Q: The target is a putative response regulator from Geotalea.

Target sequence: MENPGAKPARKILVMDDDEMIRFIAEQTLSKAGYDVTCVADGAAAVKAYVAACKGDRPYIAVFLDLNIPGGMGGKETMKRLLDVDPAAKGFVMSGDPTDPVMQDFAVHGFHGAVDKRLLYKKAELDAILSALA

Starting minibinder sequence: NISLIRMLERFIKSPKRILEGLAKEILEITRQQEKAGGEEAEKLQKIKNHPIDDYIFYEAILYKLQERLKVAKAQ

Structure prediction before any mutation:
């Protein structure tokens, strides 16, 4: 009989400067069965991403808030992630779905866009992430 | 867990203020819409949909935070 083992949860990195948004994202994604790391800016996001690349469990996706006051925002962060890992799959996040970066995310190197207002909806987030399998 | 309770109490304040502001914004647009007609009322509806979507989001977030706080205080 083969070992009944559970696969390690797939890892998601979330970057948003808002502590409440990080809390909600962590709660929602954890309920969906993901291993979530949240960071406040792009410098921390790049550091966490690189560390995971050196380990056994890389992030399968990153969610990057578009604007980070006083720090590295989503566009610059995505660029730096792609410099480290050309296969990085980033989703730009904004509360404004009409933002040009949200409309034309691929031009900026993003794999997709996530309306930040979906962050409490487990089924919506899981649908986005399960498509990456 | 006192640190979790304090964090949640802090988190709840912003959605409450935001919801009050959104309710006022939605009411004002609705009043303008009632005075207008036809094409202008349709344009105002598109504008109103954004704060309505935000209201739905923050209301859901507030509910989730309040439920989580209730659980934390019971422990």

A: Every structure and binding outcome here is computed, and none comes from measurement.

Q: The first mutant changes binder phenylalanine 11 to arginine, aspartate 54 to serine and lysine 64 to leucine. Phe11, in helix 1, rests against target Glu19, Met20 and Phe23. In helix 2, Asp54 forms a salt bridge with target Arg117, and Lys64 lies against target Tyr120. In which direction do these replacements push predicted binding?

A: Downward, so the starting design remains the incumbent. The mutant has no reliable placement on the target. Putting a charge against greasy Met20 and Phe23 may hurt, but no replacement is isolated.

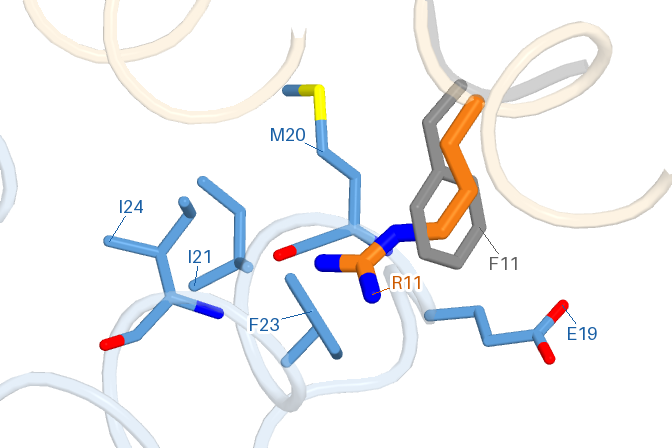
Phenylalanine 11 to arginine, overlaid on the earlier pose near target Glu19, Met20 and Phe23, with the old side chain gray, the new one orange and target residues blue. Here and below, any dashes link polar atoms that lie close in one sampled model; a bond that most other predictions lack is treated as absent in the text.

Q: Does aspartate 54 to proline, which removes the charged partner of target Arg117, undermine what the incumbent does well?

A: No, it keeps pace in the predictions, and the incumbent stays. The binder sits differently, with Pro54 against target Leu118 and Tyr120, so nonpolar contact may offset the lost salt bridge.

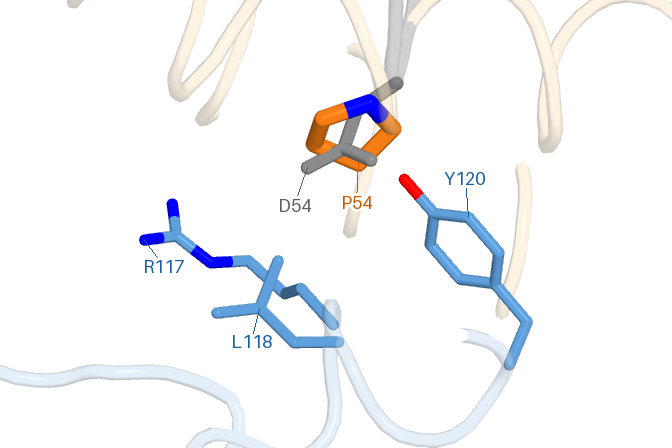
Aspartate 54 to proline near target Arg117, Leu118 and Tyr120, with the old binder overlaid on the new pose.

Q: Binder Ile61, in helix 2, nestles against target Met20, Ile24 and Tyr120. Does isoleucine 61 to valine strengthen the hold?

A: No, predicted binding gets weaker, and no trustworthy pose emerges. Valine is one carbon smaller and may fill this hydrophobic patch less completely.

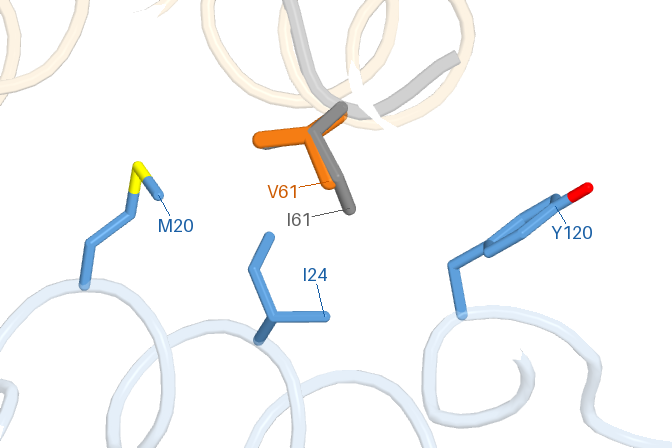
Isoleucine 61 to valine, with target Met20, Ile24 and Tyr120.

Q: Next door, binder Ala60 touches target Tyr120. Could alanine 60 to leucine cost some grip?

A: Yes, the modelled grip loosens. The binder's position becomes uncertain, perhaps because leucine needs more room than the tyrosine ring leaves.

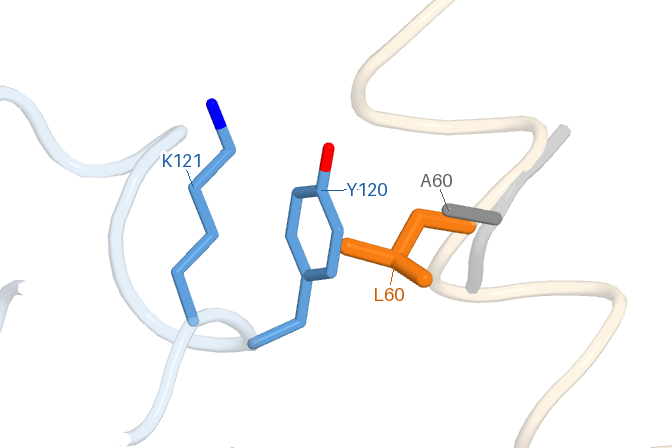
Alanine 60 to leucine, overlaid on the earlier pose beside target Tyr120 and Lys121.

Q: Which way does alanine 60 to methionine, at that same contact with target Tyr120, push binding?

A: Downward, the prediction says, again without a dependable pose. Even a flexible chain fares poorly, which suggests that size is the problem.

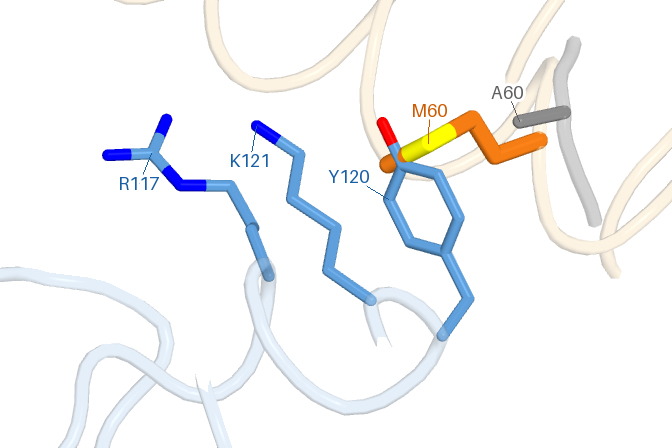
Alanine 60 to methionine, overlaid on the earlier pose beside target Arg117, Tyr120 and Lys121.

Q: Binder Ser14, in helix 1, makes no lasting contact with the target. Does serine 14 to lysine undermine the incumbent?

A: No, it builds on its predicted binding, and this mutant becomes the incumbent. Lys14 forms a salt bridge with Asp18 in a target loop. The long, positive side chain probably helps by reaching a charge that serine cannot.

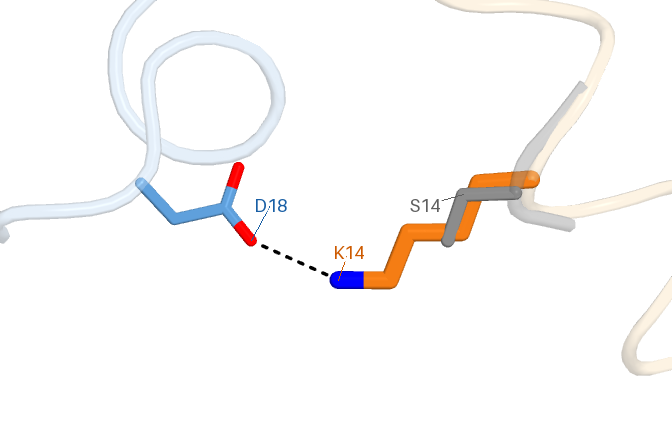
Serine 14 to lysine, with target Asp18.

Q: Take aspartate 54 to glutamate, isoleucine 56 to leucine and phenylalanine 57 to tyrosine, all in helix 2. Asp54 pairs with target Arg117, Ile56 grazes target Tyr120, and Phe57 lies against target Ile21, Arg117 and Tyr120. Do they strengthen the hold?

A: No, computed binding gets weaker. Glu54 keeps the salt bridge, but the binder shifts: Leu56 has no stable contact, Tyr57 loses target Ile21, and binder Leu65 leaves target Met20 and Ile24. Poorer hydrophobic packing is a likely cause, though no single replacement can be blamed.

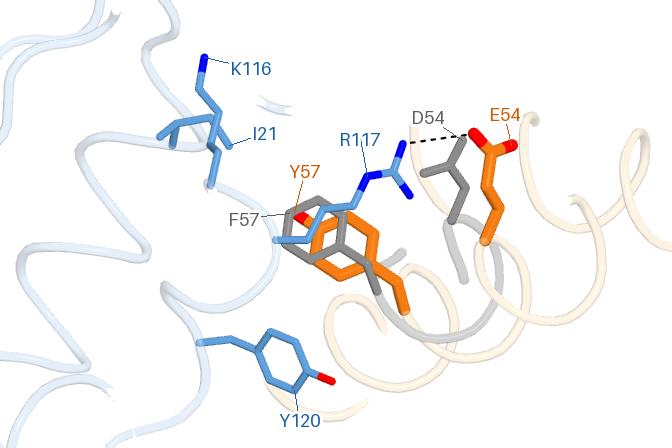
Phenylalanine 57 to tyrosine and aspartate 54 to glutamate, with target Ile21, Lys116, Arg117 and Tyr120.

Q: With Lys14 in place, binder Ile61 still meets target Met20, Ile24 and Tyr120. Could isoleucine 61 to valine cost grip here?

A: Yes, the predicted grip loosens. Val61 keeps Met20 and Ile24 but misses Tyr120, so isoleucine's extra carbon seems to help span the patch.

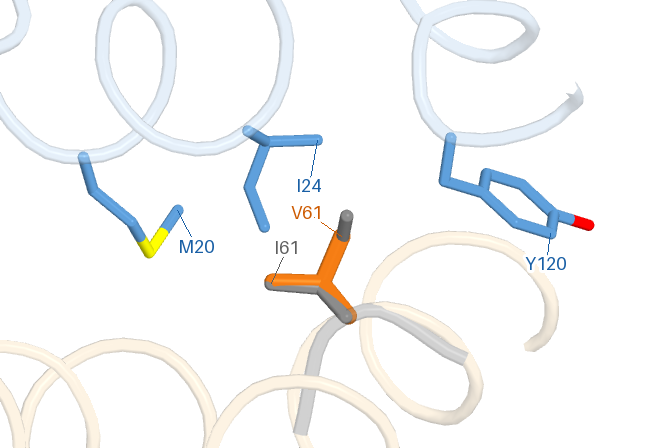
Isoleucine 61 to valine, beside target Met20, Ile24 and Tyr120.

Q: Binder Leu8, Phe11 and Leu65 all press on target Phe23. Phe11 also meets target Glu19 and Met20, and Leu65 target Met20 and Ile24. Where do leucine 8 to tyrosine, phenylalanine 11 to tyrosine and leucine 65 to serine push binding?

A: Steeply downward in the prediction, with no credible pose. Together they add hydroxyls to a greasy cluster and shrink one of its members, which probably spoils the packing around Phe23.

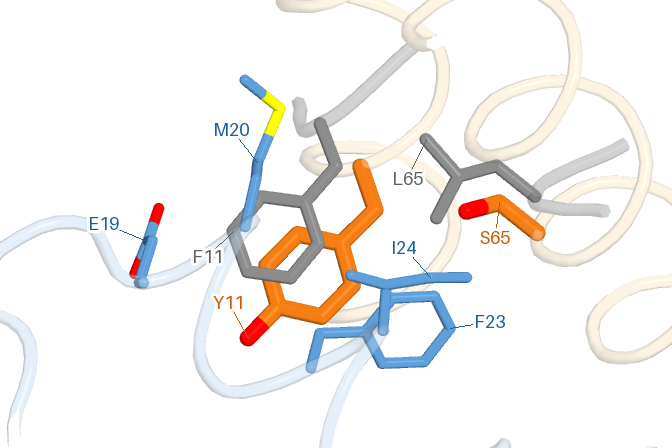
Phenylalanine 11 to tyrosine and leucine 65 to serine, with target Glu19, Met20, Phe23 and Ile24.

Q: Binder Asp53, in helix 2, only brushes target Arg117. Does aspartate 53 to asparagine undermine the incumbent?

A: No, it is predicted to keep pace, and the incumbent stays. Asn53 brushes Arg117 just as lightly, so this charge appears to contribute little here.

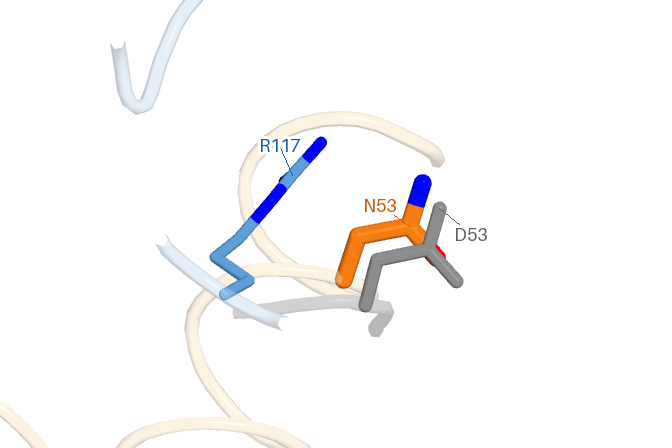
Aspartate 53 to asparagine, with target Arg117.

Q: Does isoleucine 61 to leucine, at the contact with target Met20, Ile24 and Tyr120, strengthen the hold?

A: No, predicted binding gets far weaker, and the binder cannot be placed with confidence. The two residues are equal in size but branch at different carbons, so shape probably matters here.

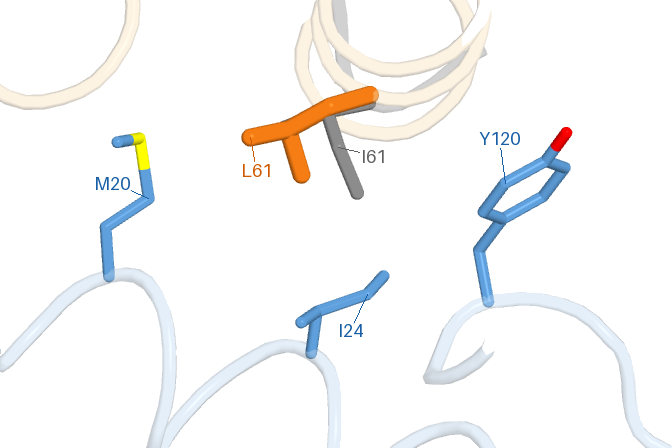
Isoleucine 61 to leucine, with target Met20, Ile24 and Tyr120.

Q: Binder Leu65, in helix 2, covers target Met20, Phe23 and Ile24. Could leucine 65 to phenylalanine cost some grip?

A: Yes, the computed grip loosens. Phe65 touches the same residues, so the contacts do not explain the loss.

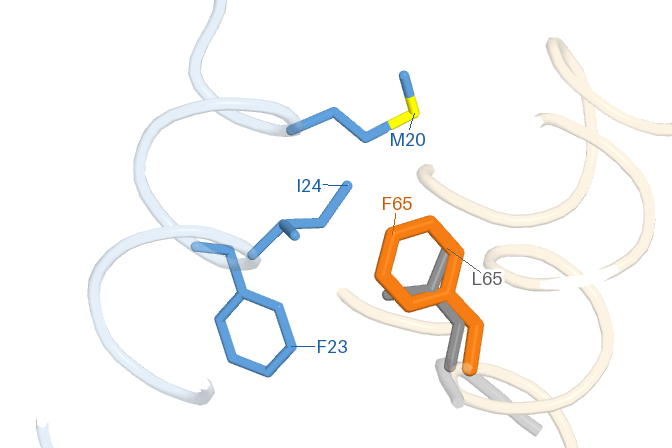
Leucine 65 to phenylalanine, with target Met20, Phe23 and Ile24.

Q: Binder Asp54 pairs with target Arg117, Ala60 touches target Tyr120, and Ile61 spans target Met20, Ile24 and Tyr120. In which direction do aspartate 54 to glutamate, alanine 60 to valine and isoleucine 61 to leucine push binding?

A: Sharply downward, as modelled, with no reliable pose. Leu61 causes a large predicted drop alone and could account for this one, leaving the other replacements' effects unclear.

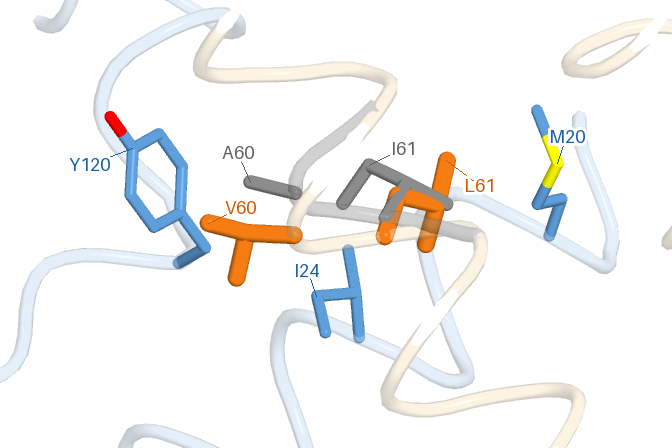
Isoleucine 61 to leucine and alanine 60 to valine, with target Met20, Ile24 and Tyr120.

Q: Binder Pro15, in helix 1, sits against target Met20. In helix 2, Ile47 has no regular target partner and Lys64 leans on target Tyr120. Do proline 15 to alanine, isoleucine 47 to lysine and lysine 64 to isoleucine undermine the incumbent?

A: No, predicted binding improves greatly, and all three join Lys14 in the new incumbent. Ile64 contacts target Ile24 as well as Tyr120, Ala15 only skims Met20, and Lys47 makes no lasting contact. Isoleucine may extend the hydrophobic interface, and removing proline may steady helix 1, but the credit cannot be divided.

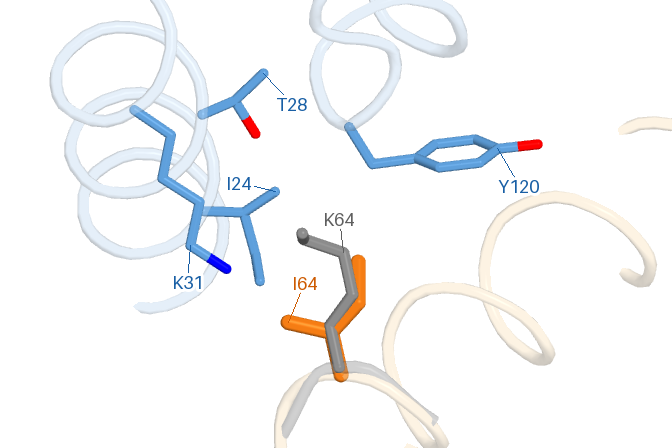
Lysine 64 to isoleucine, with target Ile24, Thr28, Lys31 and Tyr120.

Q: Binder Leu65 still covers target Met20, Phe23 and Ile24. Does leucine 65 to isoleucine strengthen the hold?

A: No, expected binding stays roughly where it was, and Leu65 is kept. Ile65 holds Met20 and Ile24 but loses Phe23, suggesting that a similarly sized aliphatic chain does enough.

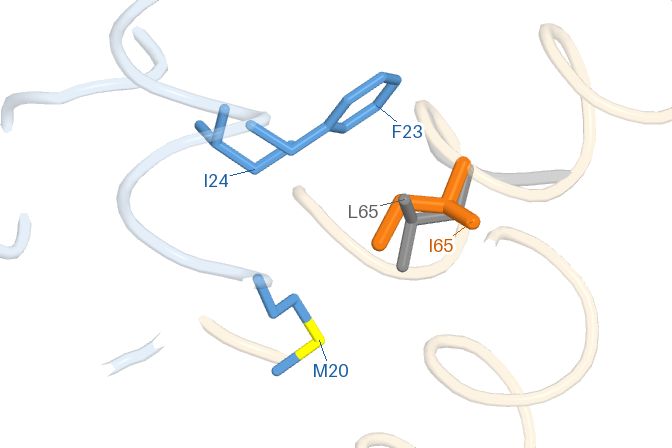
Leucine 65 to isoleucine, with target Met20, Phe23 and Ile24.

Q: Along helix 2, binder His50 grazes target Gly95, Asp96 and Arg117, Asp54 pairs with that arginine, and Arg68 hydrogen-bonds to target Gln27. Could histidine 50 to asparagine, aspartate 54 to serine and arginine 68 to leucine cost grip?

A: Yes, the predicted grip loosens greatly. Asn50 and Ser54 have no stable partners, and Leu68 just brushes target Ile24. Binder Phe57 and Ala60 lose target Tyr120, while Lys14 trades target Asp18 for Glu19. New contacts, binder Leu4 with target Phe23 and Phe57 with target Gly95, apparently do not compensate. Losing polar anchors on both sides of the hydrophobic patch may let the helix slip.

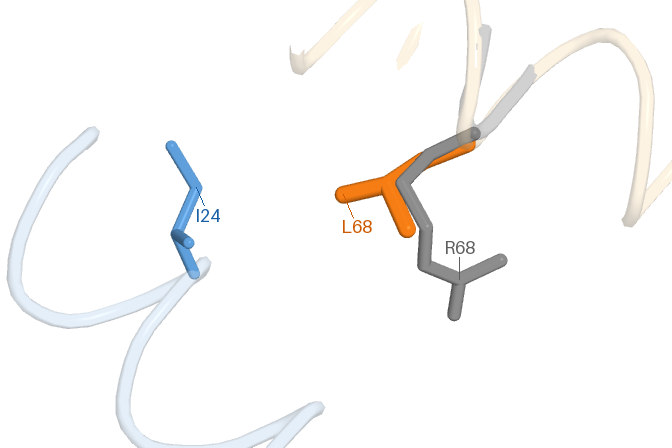
Arginine 68 to leucine near target Ile24, with the old binder overlaid on the new pose.

Q: Which way does histidine 50 to asparagine push binding alone, given that light contact with target Gly95, Asp96 and Arg117?

A: Nowhere; predicted binding stays put, and so does the incumbent. Asn50 hydrogen-bonds to Arg117 without evident gain, so this replacement by itself seems not to explain the previous drop.

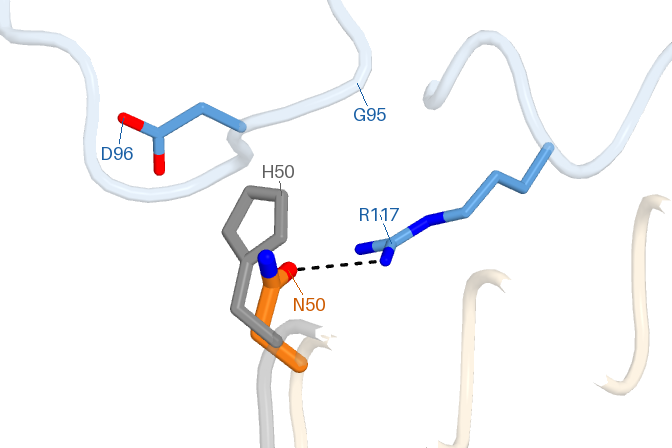
Histidine 50 to asparagine, with target Gly95, Asp96 and Arg117.

Q: Binder Lys46, in helix 2, has no lasting target contact, Asp54 pairs with target Arg117, and Ile61 spans target Met20, Ile24 and Tyr120. Do lysine 46 to threonine, aspartate 54 to serine and isoleucine 61 to valine undermine the incumbent?

A: No, the mutant keeps pace in the predictions without displacing it. Thr46 remains unengaged, Ser54 hydrogen-bonds to Arg117, and both Val61 and binder Ile64 lose Tyr120. The contacts do not explain why valine is tolerated now. Since Ser54 is tolerated too, suspicion for the earlier drop falls on arginine 68 to leucine, alone or in combination.

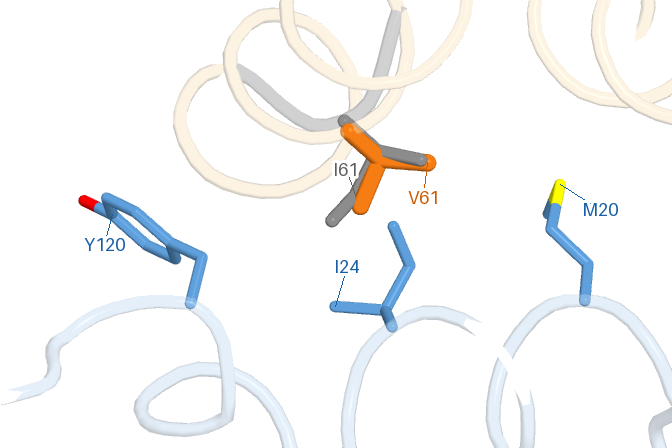
Isoleucine 61 to valine, near target Met20, Ile24 and Tyr120.

Q: Which design comes out best overall?

A: The one carrying serine 14 to lysine, proline 15 to alanine, isoleucine 47 to lysine and lysine 64 to isoleucine. It is predicted to bind far better than the start, with a confidently modelled interface.

Its sequence: NISLIRMLERFIKKAKRILEGLAKEILEITRQQEKAGGEEAEKLQKKKNHPIDDYIFYEAILYILQERLKVAKAQ

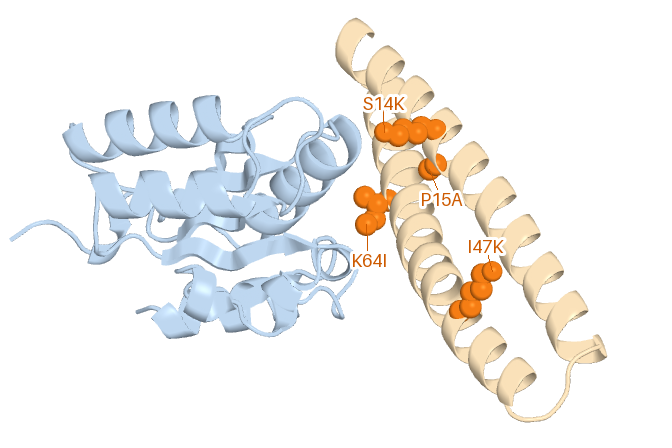
The whole final complex, with the target pale blue, the binder pale orange and side chains that differ from the start as orange spheres.

Q: What does this target want from a binder?

A: The predictions favor two helices covering the target's hydrophobic Met20, Ile21, Phe23, Ile24 and Tyr120. Binder helix 1 supplies Met7, Leu8 and Phe11 around target Phe23. Helix 2 supplies aromatic Phe57 and Tyr58, small Ala60, and aliphatic Ile61, Ile64 and Leu65, with isoleucine also acceptable at 65.

Around that patch, they favor complementary polar partners: binder Arg10 for target Glu19, Lys14 for target Asp18, Asp53 and Asp54 for target Arg117, and Arg68 for target Gln27. Lys14 is the only replacement predicted to help on its own, while either aspartate can lose its charge in some mutants at little cost.

They argue against bulk at binder position 60, leucine at 61 and phenylalanine at 65, and valine at 61 is risky. Less certainly, because those replacements come in groups, they disfavor making the cluster around target Phe23 more polar or removing binder Asp54 and Arg68 together.